The target is UPF0235 protein Sthe_1691.

Target sequence: MIDELTLRQTADGTQVTVRVTPRASRTQVDGVADGALRVRLAAPPVEGAANRALTEFLANLLRLPKRDVELVAGARGRQKTVLLRGLTPADVSERLTAALER

Starting antibody Fv, with heavy (HC) and light (LC) chains each numbered sequentially: VH: EVQLVESGGGLVKPGGSLRLSCAASGFTFSSYAMHWVRQTPEKRLEWVATILATGDDTYFPDSVKGRFTISRDNAKNSLYLQMNSLRAEDTAVYYCARFDFFKIEGSGSREHVWGQGTTVTVSS VL: DIVMTQTPLSLSVTPGQPASISCKSSQRLLNLLGLRALNWYLQKPGQSPQLLIYYASKRASGVPDRFSGSGSGTDFTLKISRVEAEDVGVYYCMQHLTRFKTFGGGTKVEIK

The predicted pose of the binder on its target:
């Protein structure tokens, strides 16, 4: 079975589910699981630090202002819902493709 | 029904310019990245341009970079390709296309929609 | 650029017999999300290309199960288990590992 990243269109932008692994040696995308983007974070497993590291990483990855990357669910835990304001799913797809080239 | 209809093709001399248009209907045009792909007389397919939904980001292969410009008017559901400094090797059928590369929650099927194409011939 | 090489250039097939088309890429097509970024398209005579297979092995909506895709790394295959008259046309592979999409040269399939 192919495990595809699932993107959710909303009125405010695109939502994506993210599964986070803290205490990594560096922050990076690490695949897809059950429709969720897997991300390793070079951050301690402390809620605020991990959440800020994640939103900042995704903002840089997708070339969005930090204010346009919003954690909307899962502040406590490794599975999080992130809103990418102002991007359609198709735009997220193309920007993610470009970022994965780097 | 999702439809893409290209126009603006024709015969042009080397060094000339041509502007292609693509009319979109049946979907929310402003929500999608759009692409141009050309098919040469030898039947090779070549991707030539991408523009993201807002129109702010564009991408081109080296073969056309600096000569082609892609743009869109989301209020008119229209996509454009401005081709300058045309060469004989630019002779092709030009398709506009919408590609769906990622899964969108709630969508039924993966859609890759191509128009019918418009023919550009660059010849002395 | 990622070069996509298709073989054969053409295929003449007796109806009901299998067909196999090869697509080889100049580099691996597995992206960091774990997806094989390789699609197959069919262009029937007088028509625009239509999607058959995406992510190397997933059939697009409405595509009969006699079409199957396989492969990994740099080597990919499209198989038609029993060729029918409606399968005539030119088959293309395409990589979308990067934003710079490239296509194979095409394989023309005919009924003999």
């Amino acid at each position: 079975m192919i495990d595809e990243l699932t993107l959710r269109q909303t009125a405010d932008g695109t939502q994506v589910t993210v599964r986070v692994t803290p205490r990594a040696s560096r922050t990076q995308v690490d695949g897809v699981a059950d429709g969720a983007l897997r991300v390793r974070l070079a951050a301690p497993p402390v809620e605020g630090a991990a959440n800020r590291a994640l939103t900042e990483f995704l903002a840089n990855l997708l070339r969005l202002p930090k204010r346009d990357v919003e954690l909307v669910a899962g502040a406590r835990g490794r599975q999080k819902t992130v809103l990418l304001r102002g991007l359609t799913p198709a735009d997220v797809s193309e920007r993610l493709t470009a970022a994965l080239e780097r | 029904e999702v439809q893409l209809v290209e126009s603006g093709g024709g015969l042009v001399k080397p060094g000339g310019s041509l502007r292609l248009s693509c009319a979109a209907s049946g979907f929310t045009f402003s929500s999608y990245a759009m692409h141009w792909v050309r098919q040469t007389p030898e039947k090779r397919l070549e991707w030539v341009a991408t523009i993201l939904a807002t129109g702010d980001d564009t991408y081109f292969p080296d073969s056309v970079k600096g000569r082609f410009t892609i743009s869109r008017d989301n209020a008119k559901n229209s996509l454009y390709l401005q081709m300058n400094s045309l060469r004989a090797e630019d002779t092709a059928v030009y398709y506009c296309a919408r590609f769906d590369f990622f899964k969108i929650e709630g969508s039924g099927s993966r859609e890759h929609v191509w128009g019918q194409g418009t023919t550009v011939t660059v010849s002395s | 650029d990622i070069v996509m090489t298709q073989t054969p250039l053409s295929l003449s097939v007796t109806p009901g017999q299998p067909a196999s088309i090869s697509c080889k890429s100049s580099q691996r097509l597995l992206n960091l999300l774990g997806l094989r970024a390789l699609n197959w398209y069919l262009q029937k005579p007088g028509q625009s290309p239509q999607l058959l297979i995406y992510y190397a092995s997933k059939r697009a909506s409405g595509v009969p199960d006699r079409f199957s895709g396989s492969g990994s790394g740099t080597d990919f295959t499209l198989k038609i288990s029993r060729v029918e008259a409606e399968d005539v046309g030119v088959y293309y592979c395409m990589q979308h590992l990067t934003r710079f999409k490239t296509f194979g040269g095409g394989t023309k399939v005919e009924i003999k």

Every structure and change in binding here is predicted, not measured.

The first candidate combines HC Ala53Ser and LC Tyr55His. The alanine, in CDR-H2, makes a backbone hydrogen bond to target Asp91, and the tyrosine, in CDR-L2, rests against target Glu4. Owing to these mutations, the modelled complex strengthens, and this becomes the baseline. The serine adds a side-chain hydrogen bond to Asp91 and meets target Thr88, while the histidine stays on Glu4, which HC Lys103 now also engages. The extra polar contacts may help, but neither mutation can be credited alone.

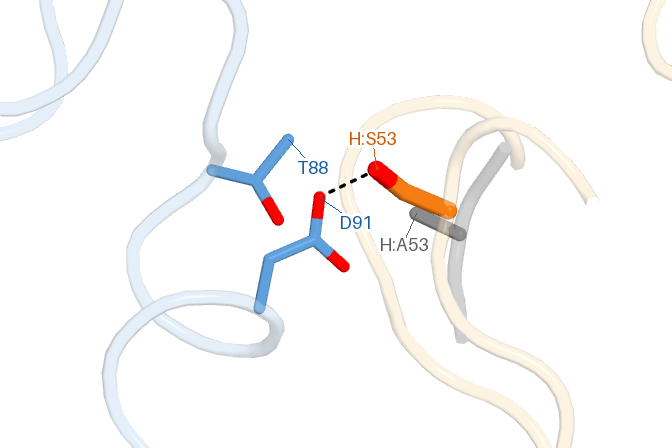
HC Ala53Ser beside target Thr88 and Asp91, with the old side chain gray, the new one orange and target residues blue. In every panel, a dashed line is a polar contact in that particular model; a bond that most other predictions lack is treated as absent in the text.

Next come HC Phe102Tyr and LC Arg99Tyr. The CDR-H3 phenylalanine sits among target Leu5, Leu7, Ser93 and Leu96; the CDR-L3 arginine touches target Ala98 and forms a salt bridge with Glu101. Against the baseline, predicted binding is judged far worse. HC Tyr102 keeps only Ser93, and LC Tyr99 only Ala98. A hydroxyl probably suits the leucine patch poorly, and the lost salt bridge may add to the cost.

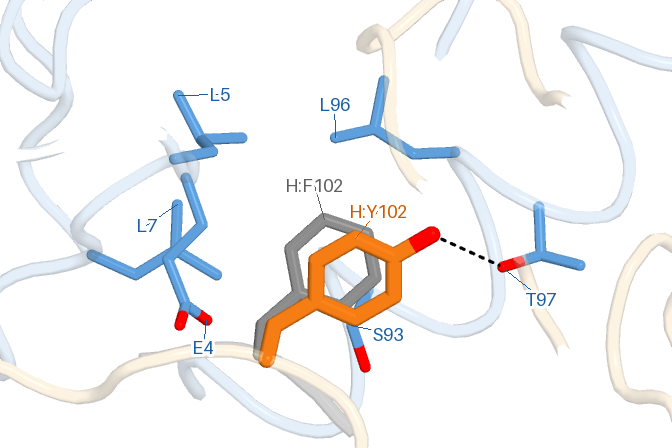
HC Phe102Tyr with target Glu4, Leu5, Leu7, Ser93, Leu96 and Thr97.

HC Thr50His and HC Phe101Glu alter two residues that graze target Glu94, the phenylalanine also brushing Glu4 and Ser93. Carrying both, the binder is greatly impaired in predicted binding. The new side chains hardly reach the target, and backbone hydrogen bonds from HC Ser31 and HC Ser53 disappear, although other bonds form. Replacing an aromatic ring with a carboxylate near acidic target residues may be unfavorable.

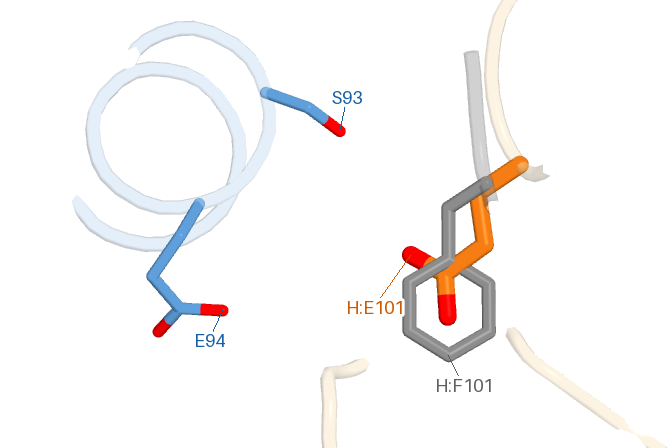
HC Phe101Glu with target Ser93 and Glu94.

Another candidate pairs HC Ser31Tyr with HC Glu105His. The serine's backbone bonds to target Thr88; the glutamate touches target Thr6, pairs backbones with Leu7 and forms a salt bridge with Arg8. Assuming the binder acquires both, the complex is expected to be about as stable as before, and the baseline stays. The backbone bonds survive, the tyrosine reaches target Gln9, and the histidine lies against Arg8. New packing may offset the lost salt bridge.

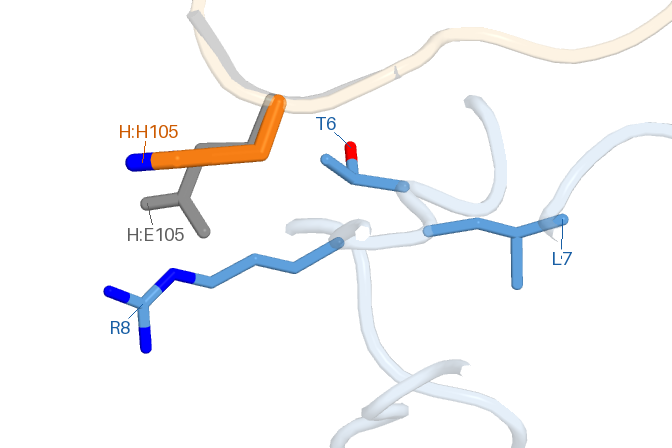
HC Glu105His with target Thr6, Leu7 and Arg8.

HC Ser53Ala comes with LC Leu32Arg. The serine hydrogen-bonds to target Asp91, while the CDR-L1 leucine pairs backbones with target Gly31 and leans on Leu100. This variant is predicted to bind about as well as the baseline and is not kept. The alanine retains the backbone bond to Asp91, and the arginine preserves both leucine contacts. Unless the mutations compensate for each other, the serine hydroxyl seems to contribute little.

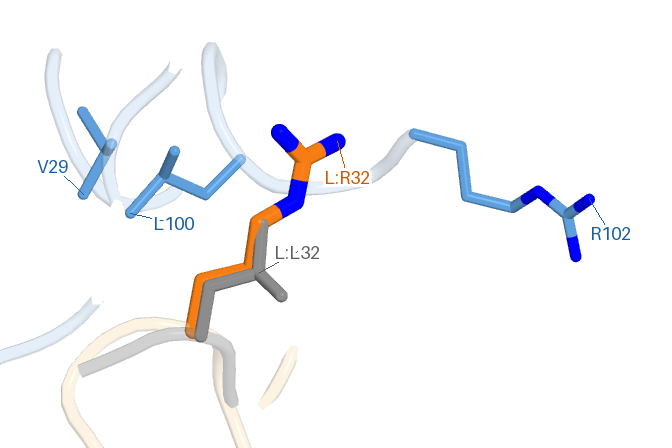
LC Leu32Arg with target Val29, Leu100 and Arg102.

HC Ser53Arg alone replaces the serine that touches target Thr88 and bonds to Asp91. Owing to this mutation, the computed complex weakens. The arginine lies against both residues but loses the hydrogen bonds and forms no salt bridge. Despite its complementary charge, it is probably too long for this close approach.

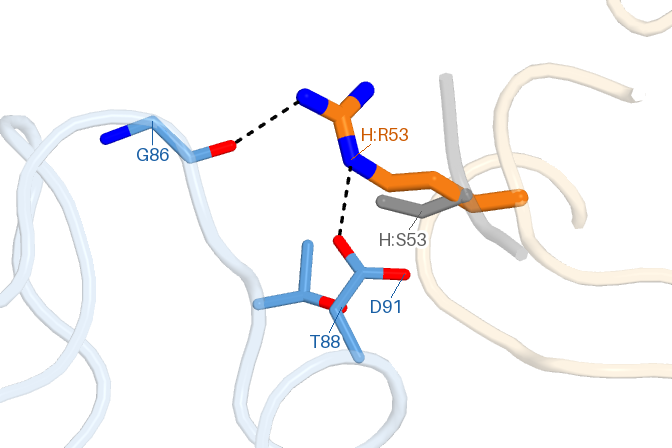
HC Ser53Arg with target Gly86, Thr88 and Asp91.

HC Ser53Asp changes the same partner of target Asp91, together with HC Ser30Met at a position that skims target Thr88. The variant's computed binding is judged far worse than the baseline's. The methionine remains peripheral, and the aspartate hydrogen-bonds to Thr88 but puts its negative charge beside Asp91. Repulsion is the likely problem, though the pair does not isolate it.

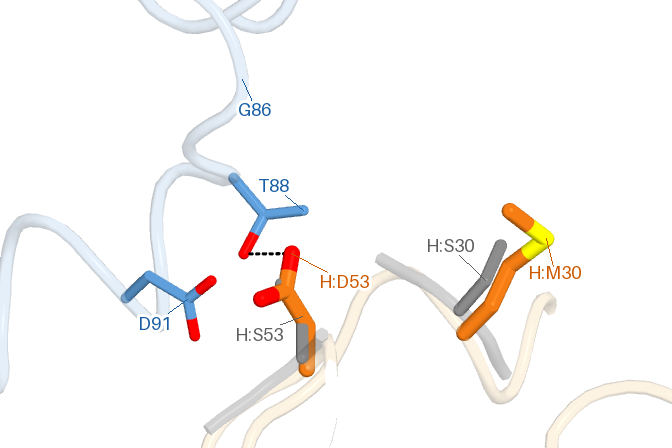
HC Ser53Asp and HC Ser30Met with target Gly86, Thr88 and Asp91.

HC Asp57Trp replaces a CDR-H2 residue that forms a salt bridge with target Arg95. Carrying it, the binder is essentially unchanged in predicted binding, and the baseline keeps aspartate. The indole settles against Arg95. Aromatic rings often associate well with arginine, so one interaction may substitute for the other.

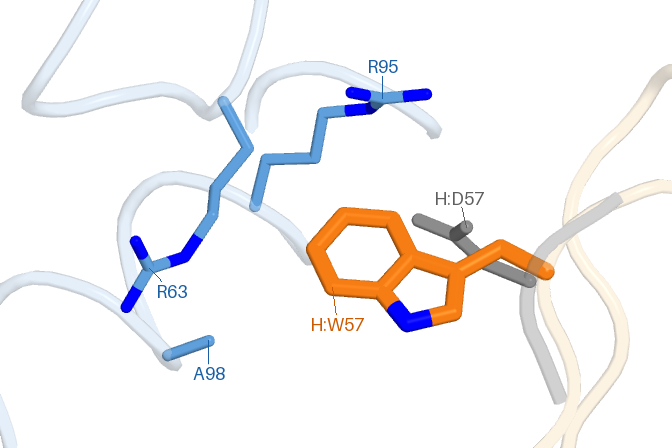
HC Asp57Trp with target Arg63, Arg95 and Ala98.

LC Asn31Ile and LC His55Arg follow. The asparagine has no lasting target contact, and the histidine rests on target Glu4. With both mutations, the complex is expected to be less stable. The arginine gains salt bridges to target Asp3 and Glu4, the isoleucine makes no stable contact, and HC Phe102 loses target Leu96. That lost packing, or a disturbed CDR-L1, may outweigh the new charge pairs.

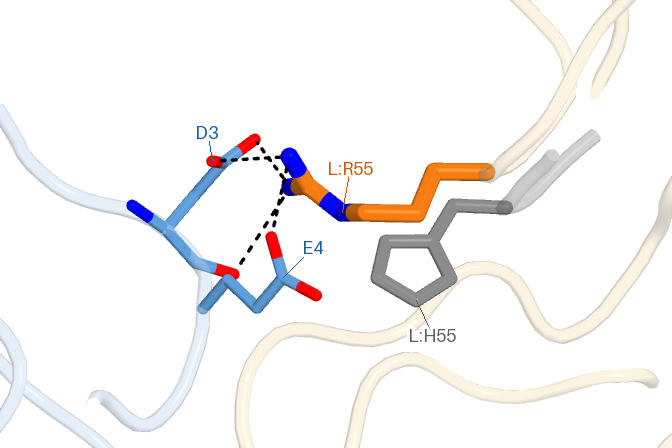
LC His55Arg with target Asp3 and Glu4.

HC Leu52Asn changes a leucine lying across target Asp91 and Glu94. This variant is predicted to bind less avidly than the baseline. The asparagine only grazes Asp91. Even acidic side chains offer nonpolar carbons for packing, and leucine probably covers them better than a polar amide does.

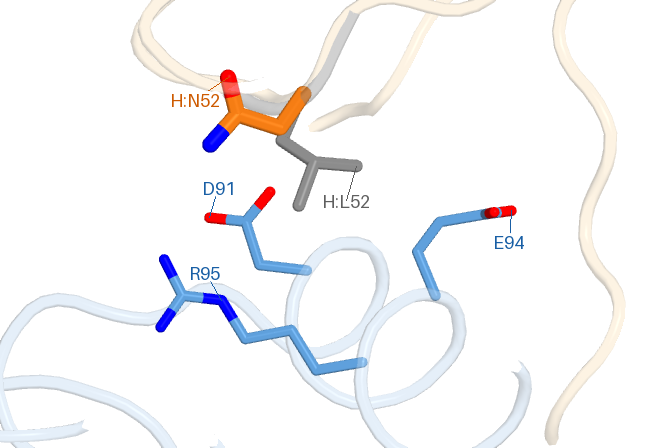
HC Leu52Asn with target Asp91, Glu94 and Arg95.

LC Leu97Lys alters a CDR-L3 residue in faint contact with target Thr97. Owing to this mutation, the modelled complex strengthens, and the candidate becomes the baseline. The lysine lightly brushes target Thr97, Glu101 and Arg102. Longer-range attraction to Glu101 is plausible, but no firm contact explains the gain.

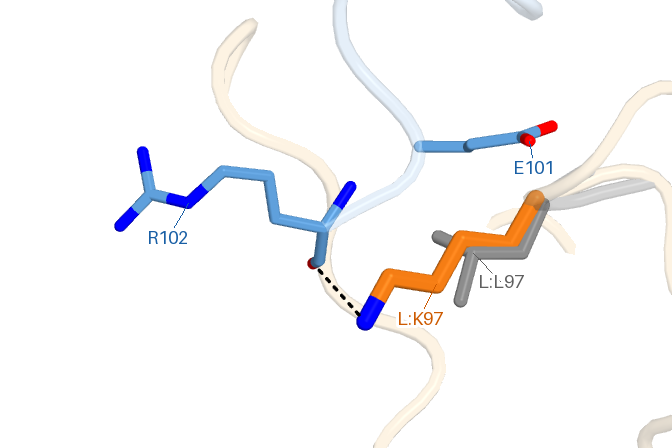
LC Leu97Lys with target Glu101 and Arg102.

HC Ser109Pro and HC Glu111Met change two CDR-H3 residues without persistent target contacts. Compared with the baseline, predicted binding is judged better, and both mutations are carried forward. Neither new residue engages the target, but HC Phe102 trades target Leu5 and Leu96 for Pro89 and Ala90. The effect may be indirect, with proline restricting the loop or methionine removing a negative charge near an acidic surface.

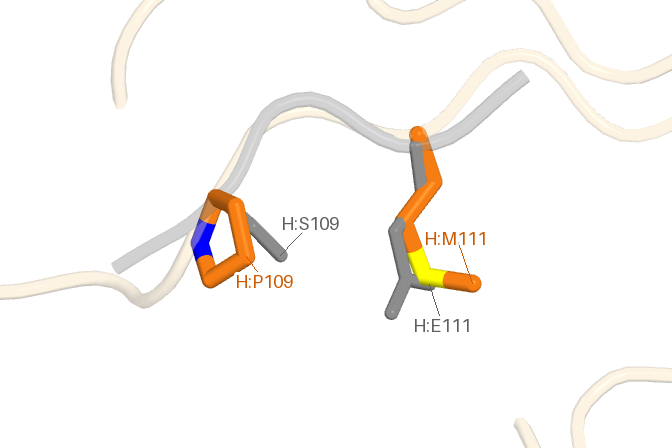
HC Ser109Pro and HC Glu111Met, with no target residue near enough to draw.

HC Lys103Met replaces a lysine that touches target Glu4 and pairs backbones with Leu7. Carrying it, the binder is impaired in predicted binding. The methionine keeps those contacts, adds a backbone bond to Glu4 and reaches target Thr6, while HC Phe102 returns to its earlier partners. Positive charge near Glu4 may matter more than added contact.

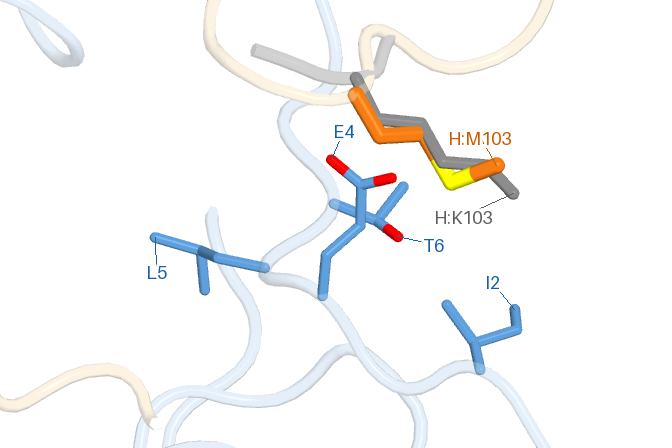
HC Lys103Met with target Ile2, Glu4, Leu5 and Thr6.

HC Ser30His and LC Phe100Gly change residues that just reach target Thr88 and Glu101, respectively. Assuming the binder acquires both, the complex is expected to be less stable. The histidine stays marginal, the glycine loses touch with the target, and HC Phe102 again leaves target Pro89 and Ala90. Exchanging a ring for flexible glycine could deprive CDR-L3 of support.

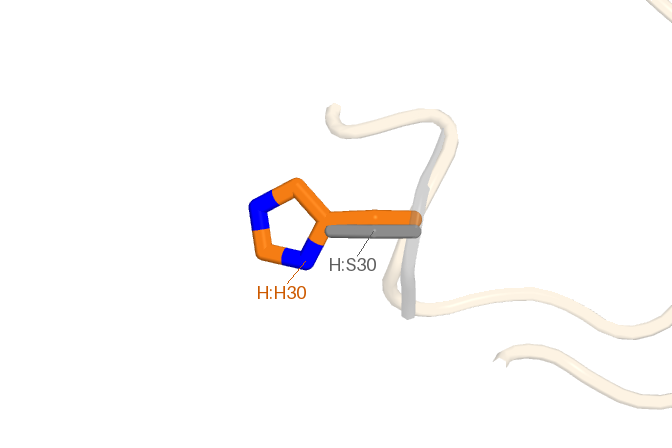
HC Ser30His, with no target residue near enough to draw.

HC Phe102Trp is paired with LC Arg99Leu. The phenylalanine now contacts target Pro89, Ala90 and Ser93, and the arginine holds target Glu101. This variant is predicted to bind less avidly than the baseline. The tryptophan meets target Leu5 and Leu96 and hydrogen-bonds to Ser93; the new leucine lies along target Glu94, Thr97 and Ala98. This packing apparently fails to repay the lost Glu101 bonds, the altered ring position, or both.

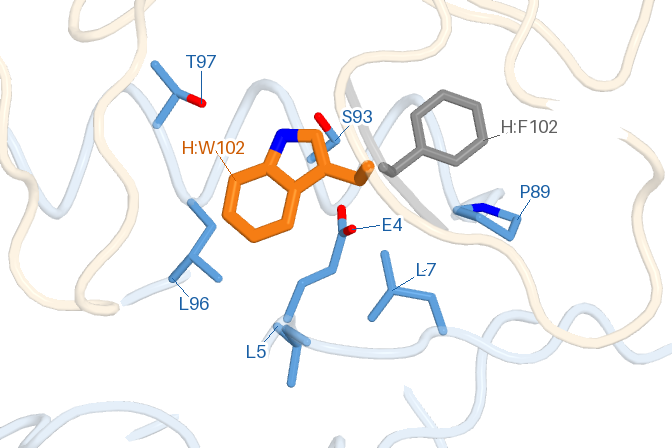
HC Phe102Trp with target Glu4, Leu5, Leu7, Pro89, Ser93, Leu96 and Thr97.

LC Thr98Tyr changes a threonine resting against target Glu101. Owing to this mutation, the computed complex weakens. The tyrosine still touches Glu101, while HC Phe102 exchanges target Pro89 and Ala90 for Leu5. The binder may sit differently, although the local contact does not show why.

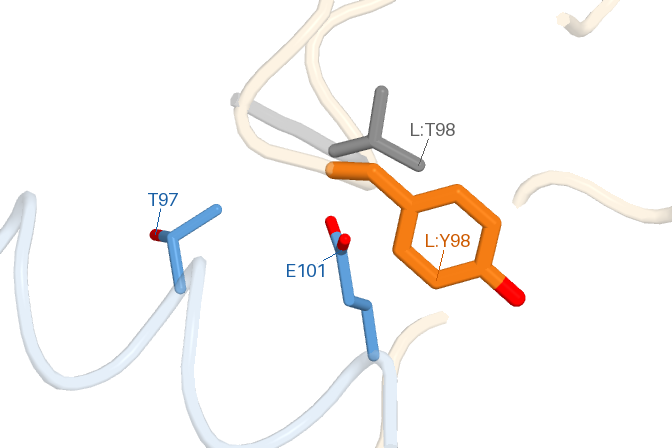
LC Thr98Tyr with target Thr97 and Glu101.

LC Thr98Val swaps the hydroxyl of that same threonine, beside target Glu101, for a methyl group. Its predicted binding is judged worse than the baseline's. The valine keeps the contact, and HC Phe102 shifts as it does with tyrosine. Since valine matches threonine in size, bulk alone cannot explain both results; a hydroxyl close to the backbone may matter.

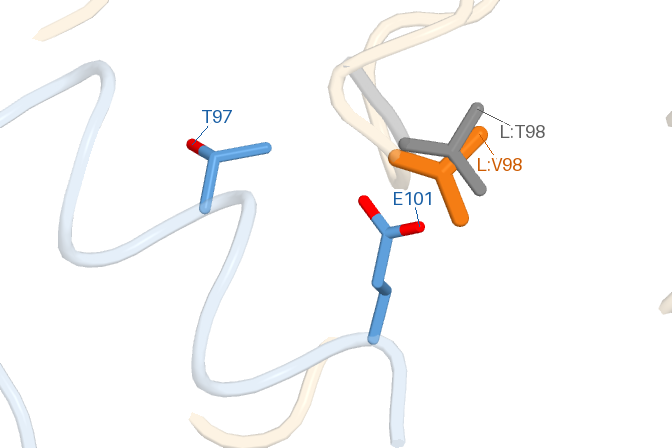
LC Thr98Val with target Thr97 and Glu101.

The best design overall carries HC Ala53Ser, HC Ser109Pro, HC Glu111Met, LC Tyr55His and LC Leu97Lys. It is predicted to bind far better than the start, with a confidently modelled interface.

Final sequences: VH: EVQLVESGGGLVKPGGSLRLSCAASGFTFSSYAMHWVRQTPEKRLEWVATILSTGDDTYFPDSVKGRFTISRDNAKNSLYLQMNSLRAEDTAVYYCARFDFFKIEGSGPRMHVWGQGTTVTVSS VL: DIVMTQTPLSLSVTPGQPASISCKSSQRLLNLLGLRALNWYLQKPGQSPQLLIYHASKRASGVPDRFSGSGSGTDFTLKISRVEAEDVGVYYCMQHKTRFKTFGGGTKVEIK

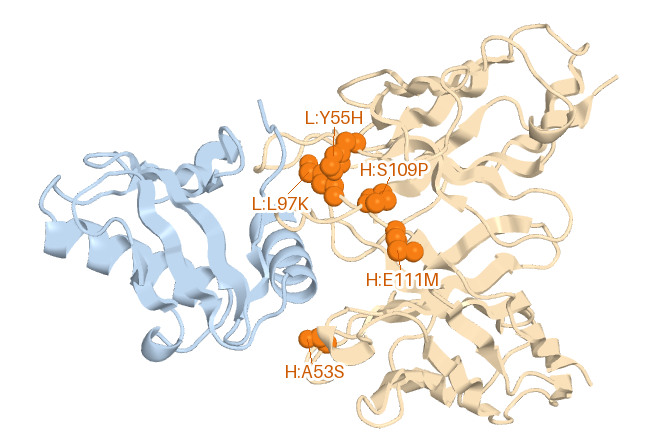
The whole final complex, with the target pale blue, the binder pale orange and side chains that differ from the start as orange spheres.

The predictions favor a binder whose CDR-H3 pairs its backbone with target Leu7 through HC Lys103 and HC Glu105, and sets hydrophobic HC Phe102 and HC Ile104 against target Pro89. HC Leu52 and a small, neutral residue at HC 53 suit the surface around target Asp91, while LC Leu32 and LC Leu33 cover target Leu100. Positive side chains meet the target's acids: HC Lys103 and HC Arg110 at Glu4, LC Lys58 at Asp3, LC Lys101 at Glu94, and LC Arg99, with LC Lys97 nearby, at Glu101. Threonine is preferred at LC 98, as is the HC Pro109 and Met111 pair, and HC 57 accepts aspartate or tryptophan.

The predictions disfavor arginine at HC 53, asparagine at HC 52, methionine at HC 103, and tyrosine or valine at LC 98. Less certainly, because the mutations come in pairs, they also argue against acids at HC 53 or HC 101, glycine at LC 100, and enlarging HC Phe102 while giving up LC Arg99.